Mutating a minibinder against a Nitrospirota HEPN domain-containing protein

The surface this binder covers, on a HEPN domain-containing protein from Nitrospirota, consists mainly of two helical stretches and the loop between them. One stretch displays glutamates and leucines, the loop offers a valine and exposed backbone, and the other adds leucine and lysine. The binder, 65 residues long, lays a four-stranded sheet across them.

Target sequence, possibly one domain of the protein: MKERLMQARESMEEAKLLHKEKVGNKLVLAKLYHAMIYCLFALFRIKEIGHLTHADIIERFEKEYVMPGFFDASILKVLRHVYDLTHECDCEHMPVPADDDIRLTMQTAEEFITQTENCFKKM

Starting binder sequence: MRIAERDNFVIYIFDLNNMDEEERREAEDLVRALLSDPSIDVDIYVVEEEEDGRTRRYIVIIIYR

Folding the sequences together gives this model.
Amino acid sequence: MKERLMQARESMEEAKLLHKEKVGNKLVLAKLYHAMIYCLFALFRIKEIGHLTHADIIERFEKEYVMPGFFDASILKVLRHVYDLTHECDCEHMPVPADDDIRLTMQTAEEFITQTENCFKKM
Amino acid sequence: MRIAERDNFVIYIFDLNNMDEEERREAEDLVRALLSDPSIDVDIYVVEEEEDGRTRRYIVIIIYR
């Protein structure tokens, strides 16, 4: 969906600006995660999440896009890592993400958005 | 107070550990004004980060066009 890709790009720009302003890696990572989730919403044409969990959508992404070779497995690895960081414990006890995690996630999210956009162009 | 903006949003950042009284009042007035108008599309975050045994806190406000 074009609207979901706009949301993904918006979250990406928020993450970049927040990172530049050095407000803290927790919020930066959350915005990067949202950007990647919006890519999934676009791929599966989800308008309302309903009872579908993020874990359900990530599993479908693996089966329908990564295993067939449409998306690089490295994108899935980063997505799962960030999912675990944001969902394993409550936000108060979440460790501050490392700068290397932020850098890798930024690169991955940008690539994810680009590849998702290309999926819609080739149709 | 720091401000970062793009065409479709603006971000206000208040450093709670390094604010004078005027900046604190500005932040409070802004939050109150934004929360009192439901037509405004805004996200407000209180961000904490532990560093060297100190808690650093920010208010981050994102206003969408």

All structures and binding effects here are computed, and none has been checked by experiment. Each mutant is made from and compared with the reference, meaning the best design so far, and its mutations are carried forward only if it becomes the new reference.

Q: Is the Ala4Met+Arg6Trp mutant a stronger binder than the starting design?

A: No, it is predicted to be far weaker. In the binder's first strand, Ala4 and Arg6 both rest against target Leu17, and Arg6 forms a salt bridge with target Glu13. The mutant cannot be placed reliably on the target. Lost charge pairing and added bulk are both plausible causes.

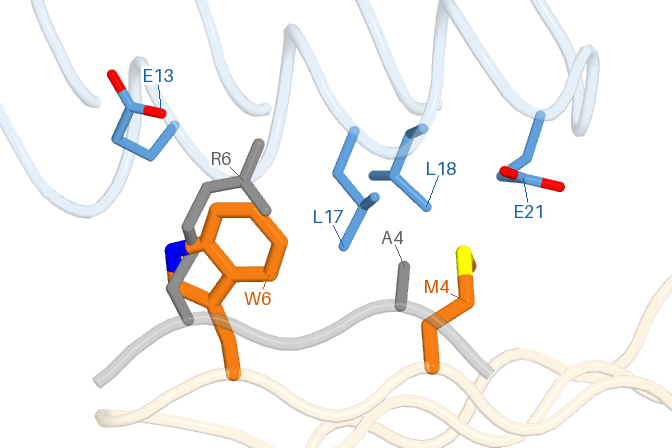
Ala4Met+Arg6Trp near target Glu13, Leu17, Leu18 and Glu21, with old side chains in gray, new ones in orange and target residues in blue. The close-ups each come from a single predicted structure, whose polar contacts are dashed; only those that persist from model to model count as bonds in the text.

Q: Is Ala4Phe worth synthesizing if my goal is tighter binding?

A: Probably not; predicted binding looks unchanged. The ring keeps alanine's contact with target Leu17 and also reaches target Glu21. Binder Arg6 settles against target Glu13, but both it and binder Phe9 lose touch with Leu17, so the gains and losses may cancel.

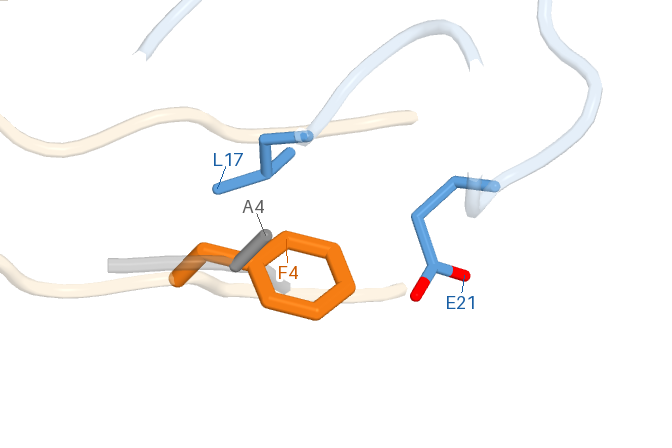
Ala4Phe beside target Leu17 and Glu21.

Q: How is binding affected by Phe9Ser+Ile13Ala?

A: Very negatively, in the prediction. On the second strand, Phe9 spans target Glu10, Glu13, Glu14 and Leu17, while Ile13 meets target Glu21 and Val23. With both shortened, no dependable bound arrangement emerges. The loss of so much nonpolar surface probably explains this, though each mutation's share is unknown.

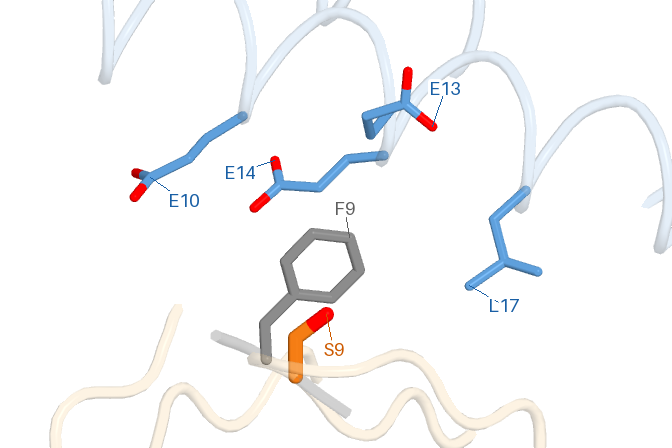
Phe9Ser with target Glu10, Glu13, Glu14 and Leu17.

Q: Is the Glu48Gln mutant a stronger binder than the reference?

A: No, it is modeled as equivalent. Glu48, on the third strand, only grazes target Lys26, and glutamine finds no lasting contact. The charge here seems to matter little.

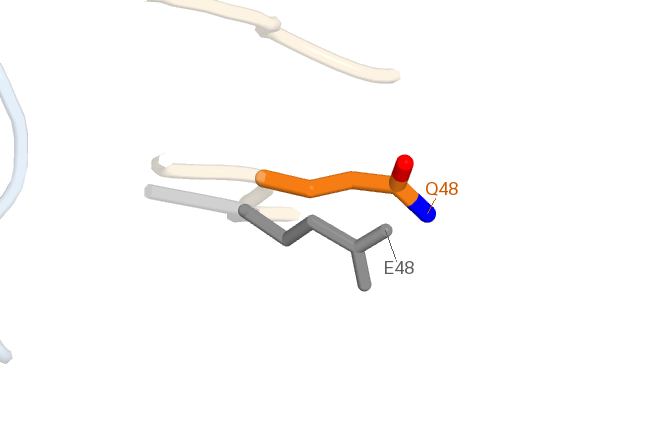
Glu48Gln, with no target residue near enough to draw.

Q: Is Arg6Phe+Glu49Asp worth making for tighter binding?

A: No, it is expected to bind worse. Phe6 lies against target Glu13 but cannot replace arginine's salt bridge, and it does not keep the contact with target Leu17. On the third strand, the shorter Asp49 still meets target Gly24 but trades target Val96 for Val23. Either change could account for the decline.

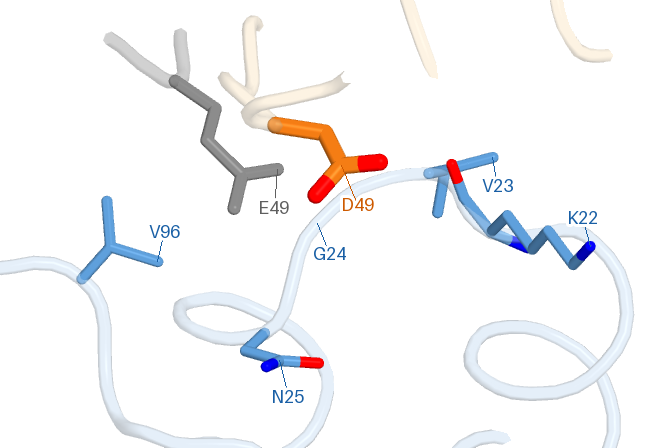
Glu49Asp among target Lys22, Val23, Gly24, Asn25 and Val96.

Q: How is binding affected by Ala4Phe+Glu51Gln?

A: Positively, by the prediction, and this mutant becomes the reference. Phe4 again covers target Leu17 and Glu21, with the same shifts at binder Arg6 and Phe9, while binder Ile11 loses target Leu18. On the third strand, Glu51 has no stable partner, whereas Gln51 brushes target Asn25, Val96 and Asp99.

Since Ala4Phe alone is neutral, the gain appears to need Gln51, by itself or together with Phe4. Removing a negative charge near target Asp99 may relieve some repulsion.

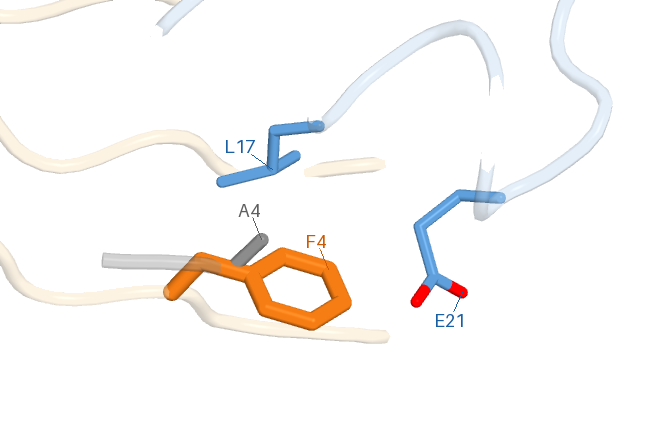
Ala4Phe next to target Leu17 and Glu21.

Q: Does the Tyr64Arg mutant bind more strongly than the new reference?

A: No, it is computed to be weaker. Tyr64, on the fourth strand, lies across target Glu10 and Glu14 and hydrogen bonds to the latter. Arginine makes a salt bridge with Glu14, but gives up the ring's packing and brings its positive charge close to target Lys31. Those costs apparently outweigh the new pairing.

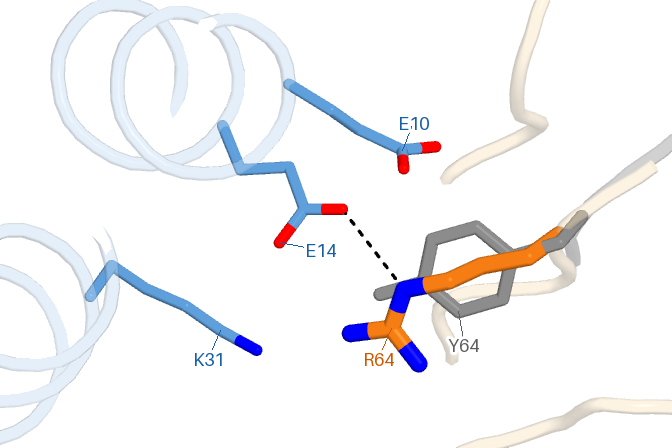
Tyr64Arg with target Glu10, Glu14 and Lys31.

Q: Is Ile11Leu worth synthesizing to tighten binding?

A: Probably not; modeled binding is about the same. This second-strand position keeps target Leu17 and adds Leu18. Binder Val60 also gains target Leu18 but loses Val23, and binder Arg56 loses its hydrogen bond to the backbone of target Lys22. Swapping one aliphatic shape for another seems merely to redistribute contacts.

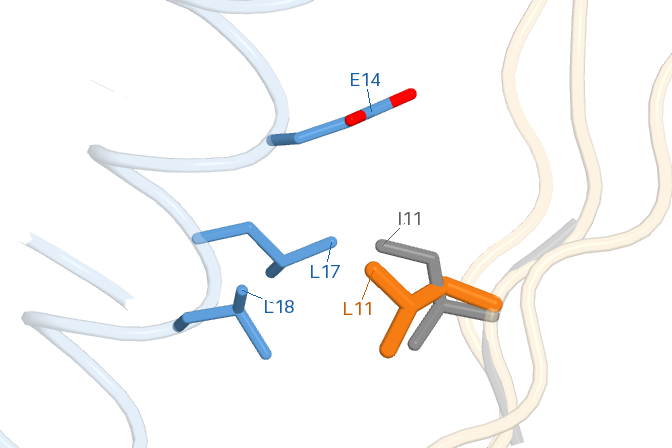
Ile11Leu near target Glu14, Leu17 and Leu18.

Q: What does Arg6Glu do to binding?

A: It lowers predicted binding. Arg6 lies along target Glu13 and pairs with its charge, whereas Glu6 only skims target Leu17. Binder Ile11 regains target Leu18, but that does not compensate. This single mutation suggests that the salt bridge matters, although placing an acid beside an acidic helix may carry its own penalty.

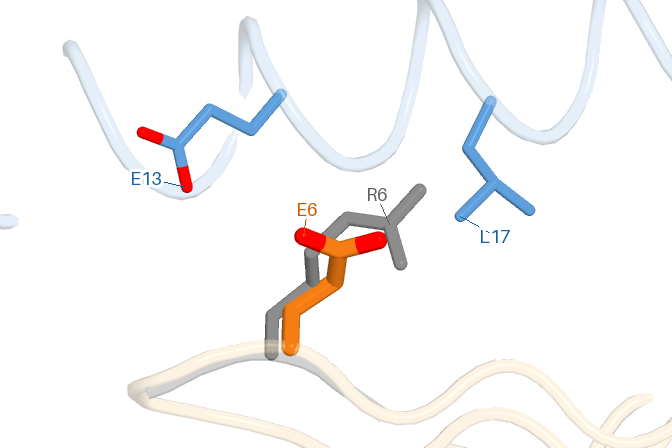
Arg6Glu beside target Glu13 and Leu17.

Q: Is the Phe9Ile+Ile13Val mutant a stronger binder than the reference?

A: No, weaker in the model. Ile9 keeps target Glu14 but loses Glu10 and Glu13, and Val13 keeps target Val23 but loses Glu21. Contacts elsewhere shift both ways: for instance, the backbone of binder Glu48 gains a hydrogen bond to target Lys26, while binder Arg56 loses its bond to target Lys22. Both replacements are hydrophobic, so size or shape probably matters at one or both sites.

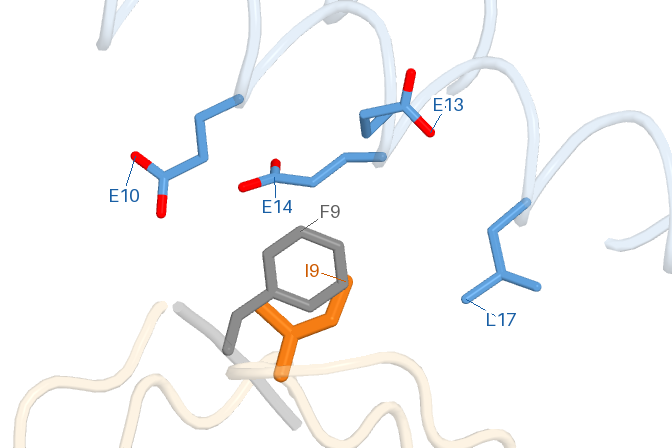
Phe9Ile with target Glu10, Glu13, Glu14 and Leu17.

Q: If I want tighter binding, should I make Gln51Leu+Tyr64Phe?

A: No, it is predicted to bind worse. Lacking the hydroxyl, Phe64 loses the hydrogen bond to target Glu14 and sits only loosely by it and target Glu10. Leu51 retains a faint contact with target Asn25 but none with Val96 or Asp99. The missing hydrogen bond is a reasonable suspect, but the two effects are not separated.

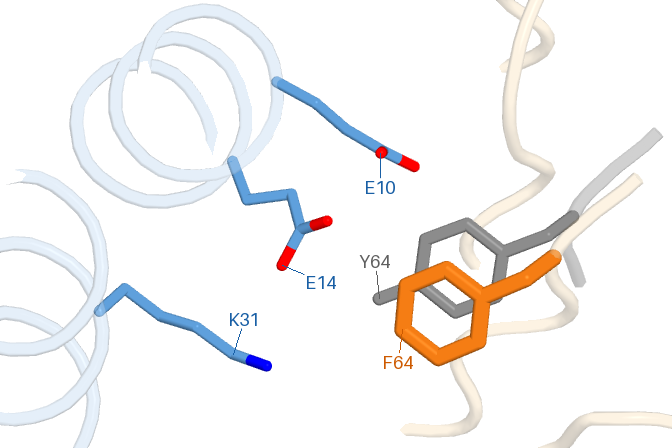
Tyr64Phe near target Glu10, Glu14 and Lys31.

Q: How is binding affected by Val47Leu+Val60Ile?

A: Negatively, according to the model. On the third strand, position 47 switches from target Val23 to Leu27. On the fourth, Ile60 touches both of those residues, just as valine does. The contacts do not clearly explain the decline, though this patch may have little room for larger side chains.

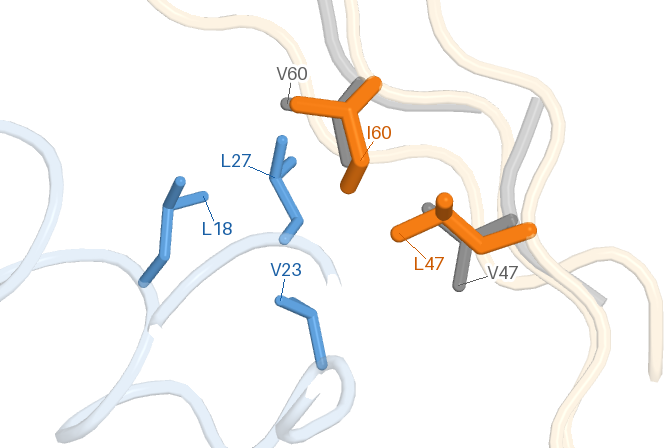
Val47Leu+Val60Ile with target Leu18, Val23 and Leu27.

Q: Is the Arg56Ile mutant a stronger binder than the reference?

A: Yes, it is predicted to be stronger, and Ile56 joins Phe4 and Gln51 in the reference. Arg56, on the fourth strand, hydrogen bonds to the backbone of target Lys22. Isoleucine makes only glancing contact with target Lys22, Val23 and Gly24, and binder Glu49 loses its packing against target Lys26.

These contacts do not account for the gain. Possibly a beta-branched residue steadies the strand, or it helps to remove a positive charge near the target's lysines.

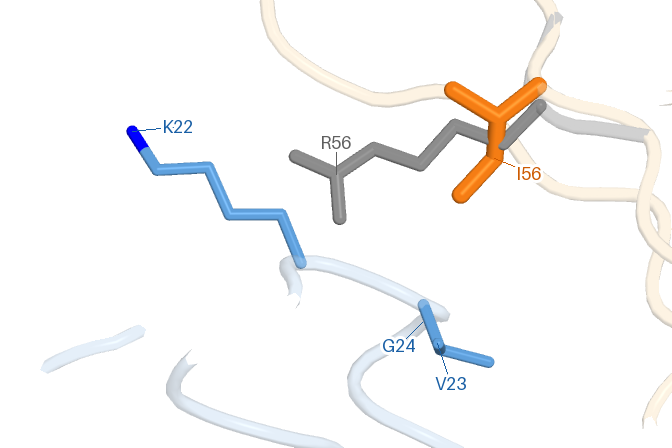
Arg56Ile beside target Lys22, Val23 and Gly24.

Q: Is Ile11Leu+Glu28Asp worth synthesizing for higher affinity?

A: Probably not; computed binding looks unchanged. Leu11 again reaches target Leu18 as well as Leu17, while binder Val60 gains target Leu18 and binder Glu49 regains packing with target Lys26. Position 28, in the binder's helix, has no persistent target contact with either acid. Extra contacts need not mean a better design.

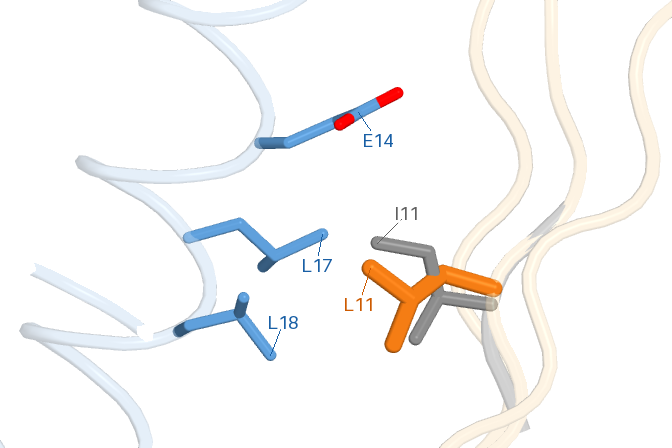
Ile11Leu with target Glu14, Leu17 and Leu18.

Q: How does Val47Thr affect binding?

A: Negatively, in the prediction. Valine rests against target Val23, whereas threonine hydrogen bonds to that residue's backbone and leans on target Leu27. Nearby, binder Glu49 gains a bond to the backbone of target Gly24, but loses those to target Asn25 and Lys26, along with its contact with Val96. The added hydroxyl may unsettle a more useful grip on the loop.

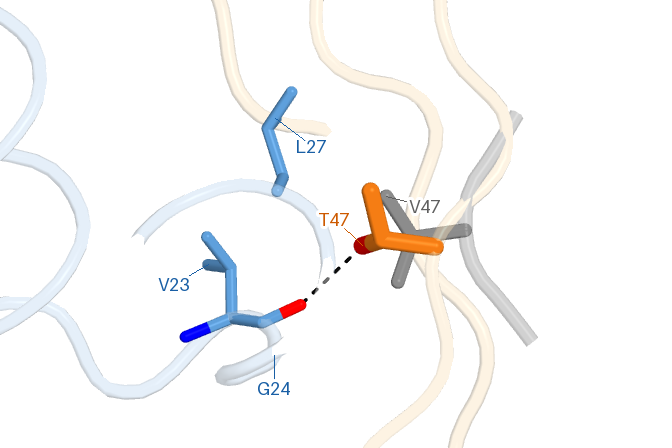
Val47Thr near target Val23, Gly24 and Leu27.

Q: Does the Arg6Glu+Tyr58Phe mutant bind more strongly than the reference?

A: No, it is expected to be weaker. Glu6 again forfeits the salt bridge with target Glu13 and just grazes Leu17. On the fourth strand, Phe58 meets target Val23 as tyrosine does. Arg6Glu is unfavorable alone, so it is the likelier cause, and the effect of Tyr58Phe stays uncertain.

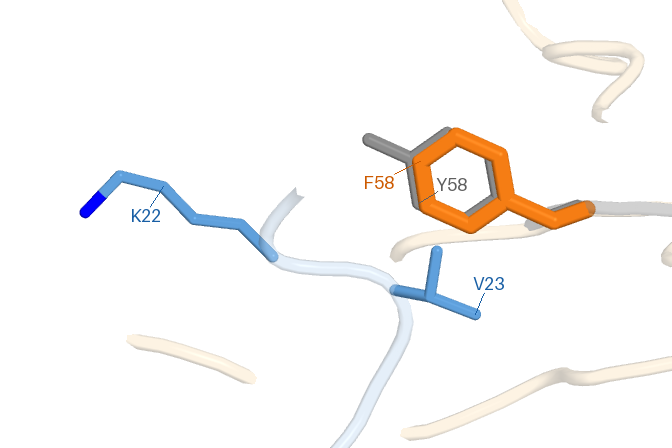
Tyr58Phe beside target Lys22 and Val23.

Q: Is Val60Tyr worth making if I want a tighter binder?

A: No, it is predicted to bind far worse. Val60 sits against target Leu27, and with tyrosine there the model finds no convincing way to dock the binder. A large ring with a polar tip probably cannot fit where the compact valine does.

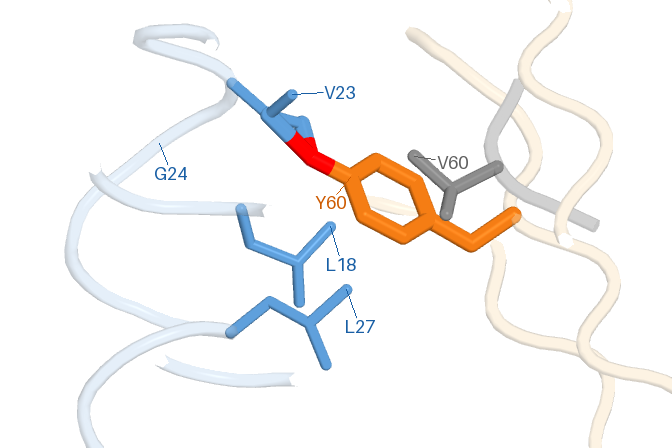
Val60Tyr with target Leu18, Val23, Gly24 and Leu27.

Q: How is binding affected by Ile11Arg?

A: Very negatively, as modeled. Ile11 contacts target Leu17, while the mutant's placement is too uncertain to assign contacts. Since leucine is tolerated here, the likely problem is forcing a long, charged side chain against the target's leucines, even with glutamates nearby.

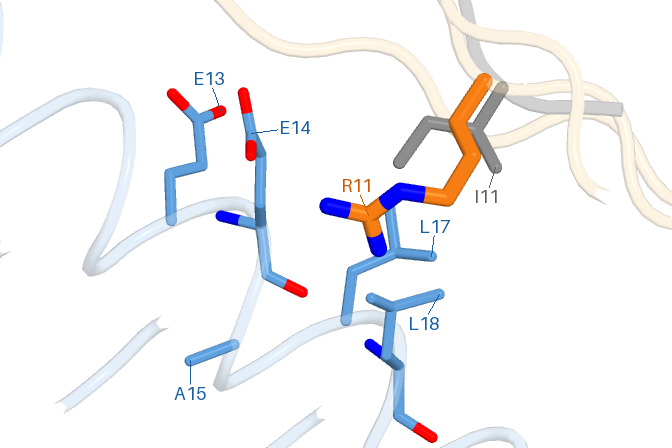
Ile11Arg, laid onto the earlier design's pose, near target Glu13, Glu14, Ala15, Leu17 and Leu18.

Q: Is the Ile13Met+Ile56Gln mutant a stronger binder than the reference?

A: No, it is computed to be far weaker. Met13 keeps isoleucine's contacts with target Glu21 and Val23, and Gln56 still brushes target Lys22 and Val23, though not Gly24. Binder Arg2 loses its hydrogen bond to the backbone of target Glu21, and binder Phe9 loses target Glu10. These modest shifts hardly explain so large a drop, and neither mutation can be singled out.

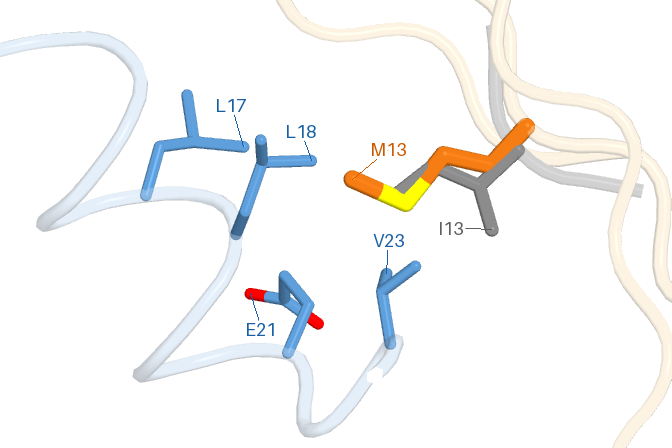
Ile13Met among target Leu17, Leu18, Glu21 and Val23.

The best design overall carries Ala4Phe+Glu51Gln+Arg56Ile. It is predicted to bind better than the starting design, and its interface is modeled with confidence.

Final binder sequence: MRIFERDNFVIYIFDLNNMDEEERREAEDLVRALLSDPSIDVDIYVVEEEQDGRTIRYIVIIIYR

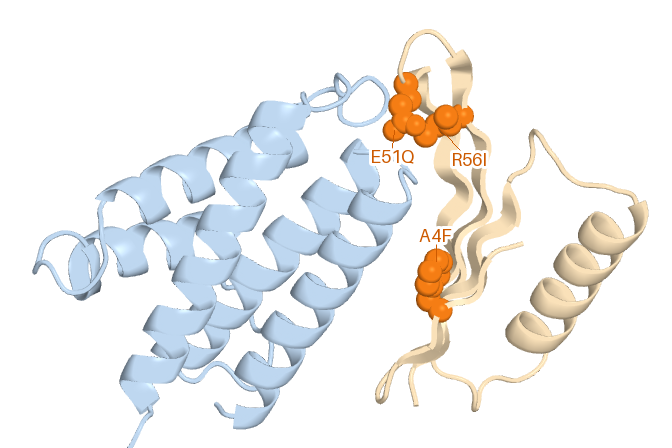
The whole final complex, with the target in pale blue, the binder in pale orange and the side chains changed from the start as orange spheres.

Q: What does this target want from a binder?

A: The predictions favor a closely fitted hydrophobic center. That means isoleucine or leucine at binder position 11 against target Leu17, Ile13 against target Glu21 and Val23, and compact valines at binder positions 47 and 60 against target Val23 and Leu27. Binder Tyr58 adds a ring beside target Val23.

Along the target's acidic helix, they favor binder Arg6 pairing with target Glu13, the broad ring of binder Phe9 across the glutamates, and binder Tyr64 both packing and hydrogen bonding at target Glu14. At the loop, binder Glu49 holds the backbone of target Asn25 and Lys26. Binder Arg2, Asn8, Tyr45 and Ile62 also contact the target, but their importance is untested. At the rim, the favored binder residues are uncharged: Ile56, and Gln51 in the company of Phe4.

The predictions argue against an acid at binder position 6, arginine at 11 or 64, threonine at 47, a bulky ring at 60, and shrinking 9 and 13 together. A new salt bridge or hydrogen bond is no guarantee of improvement when it displaces existing packing.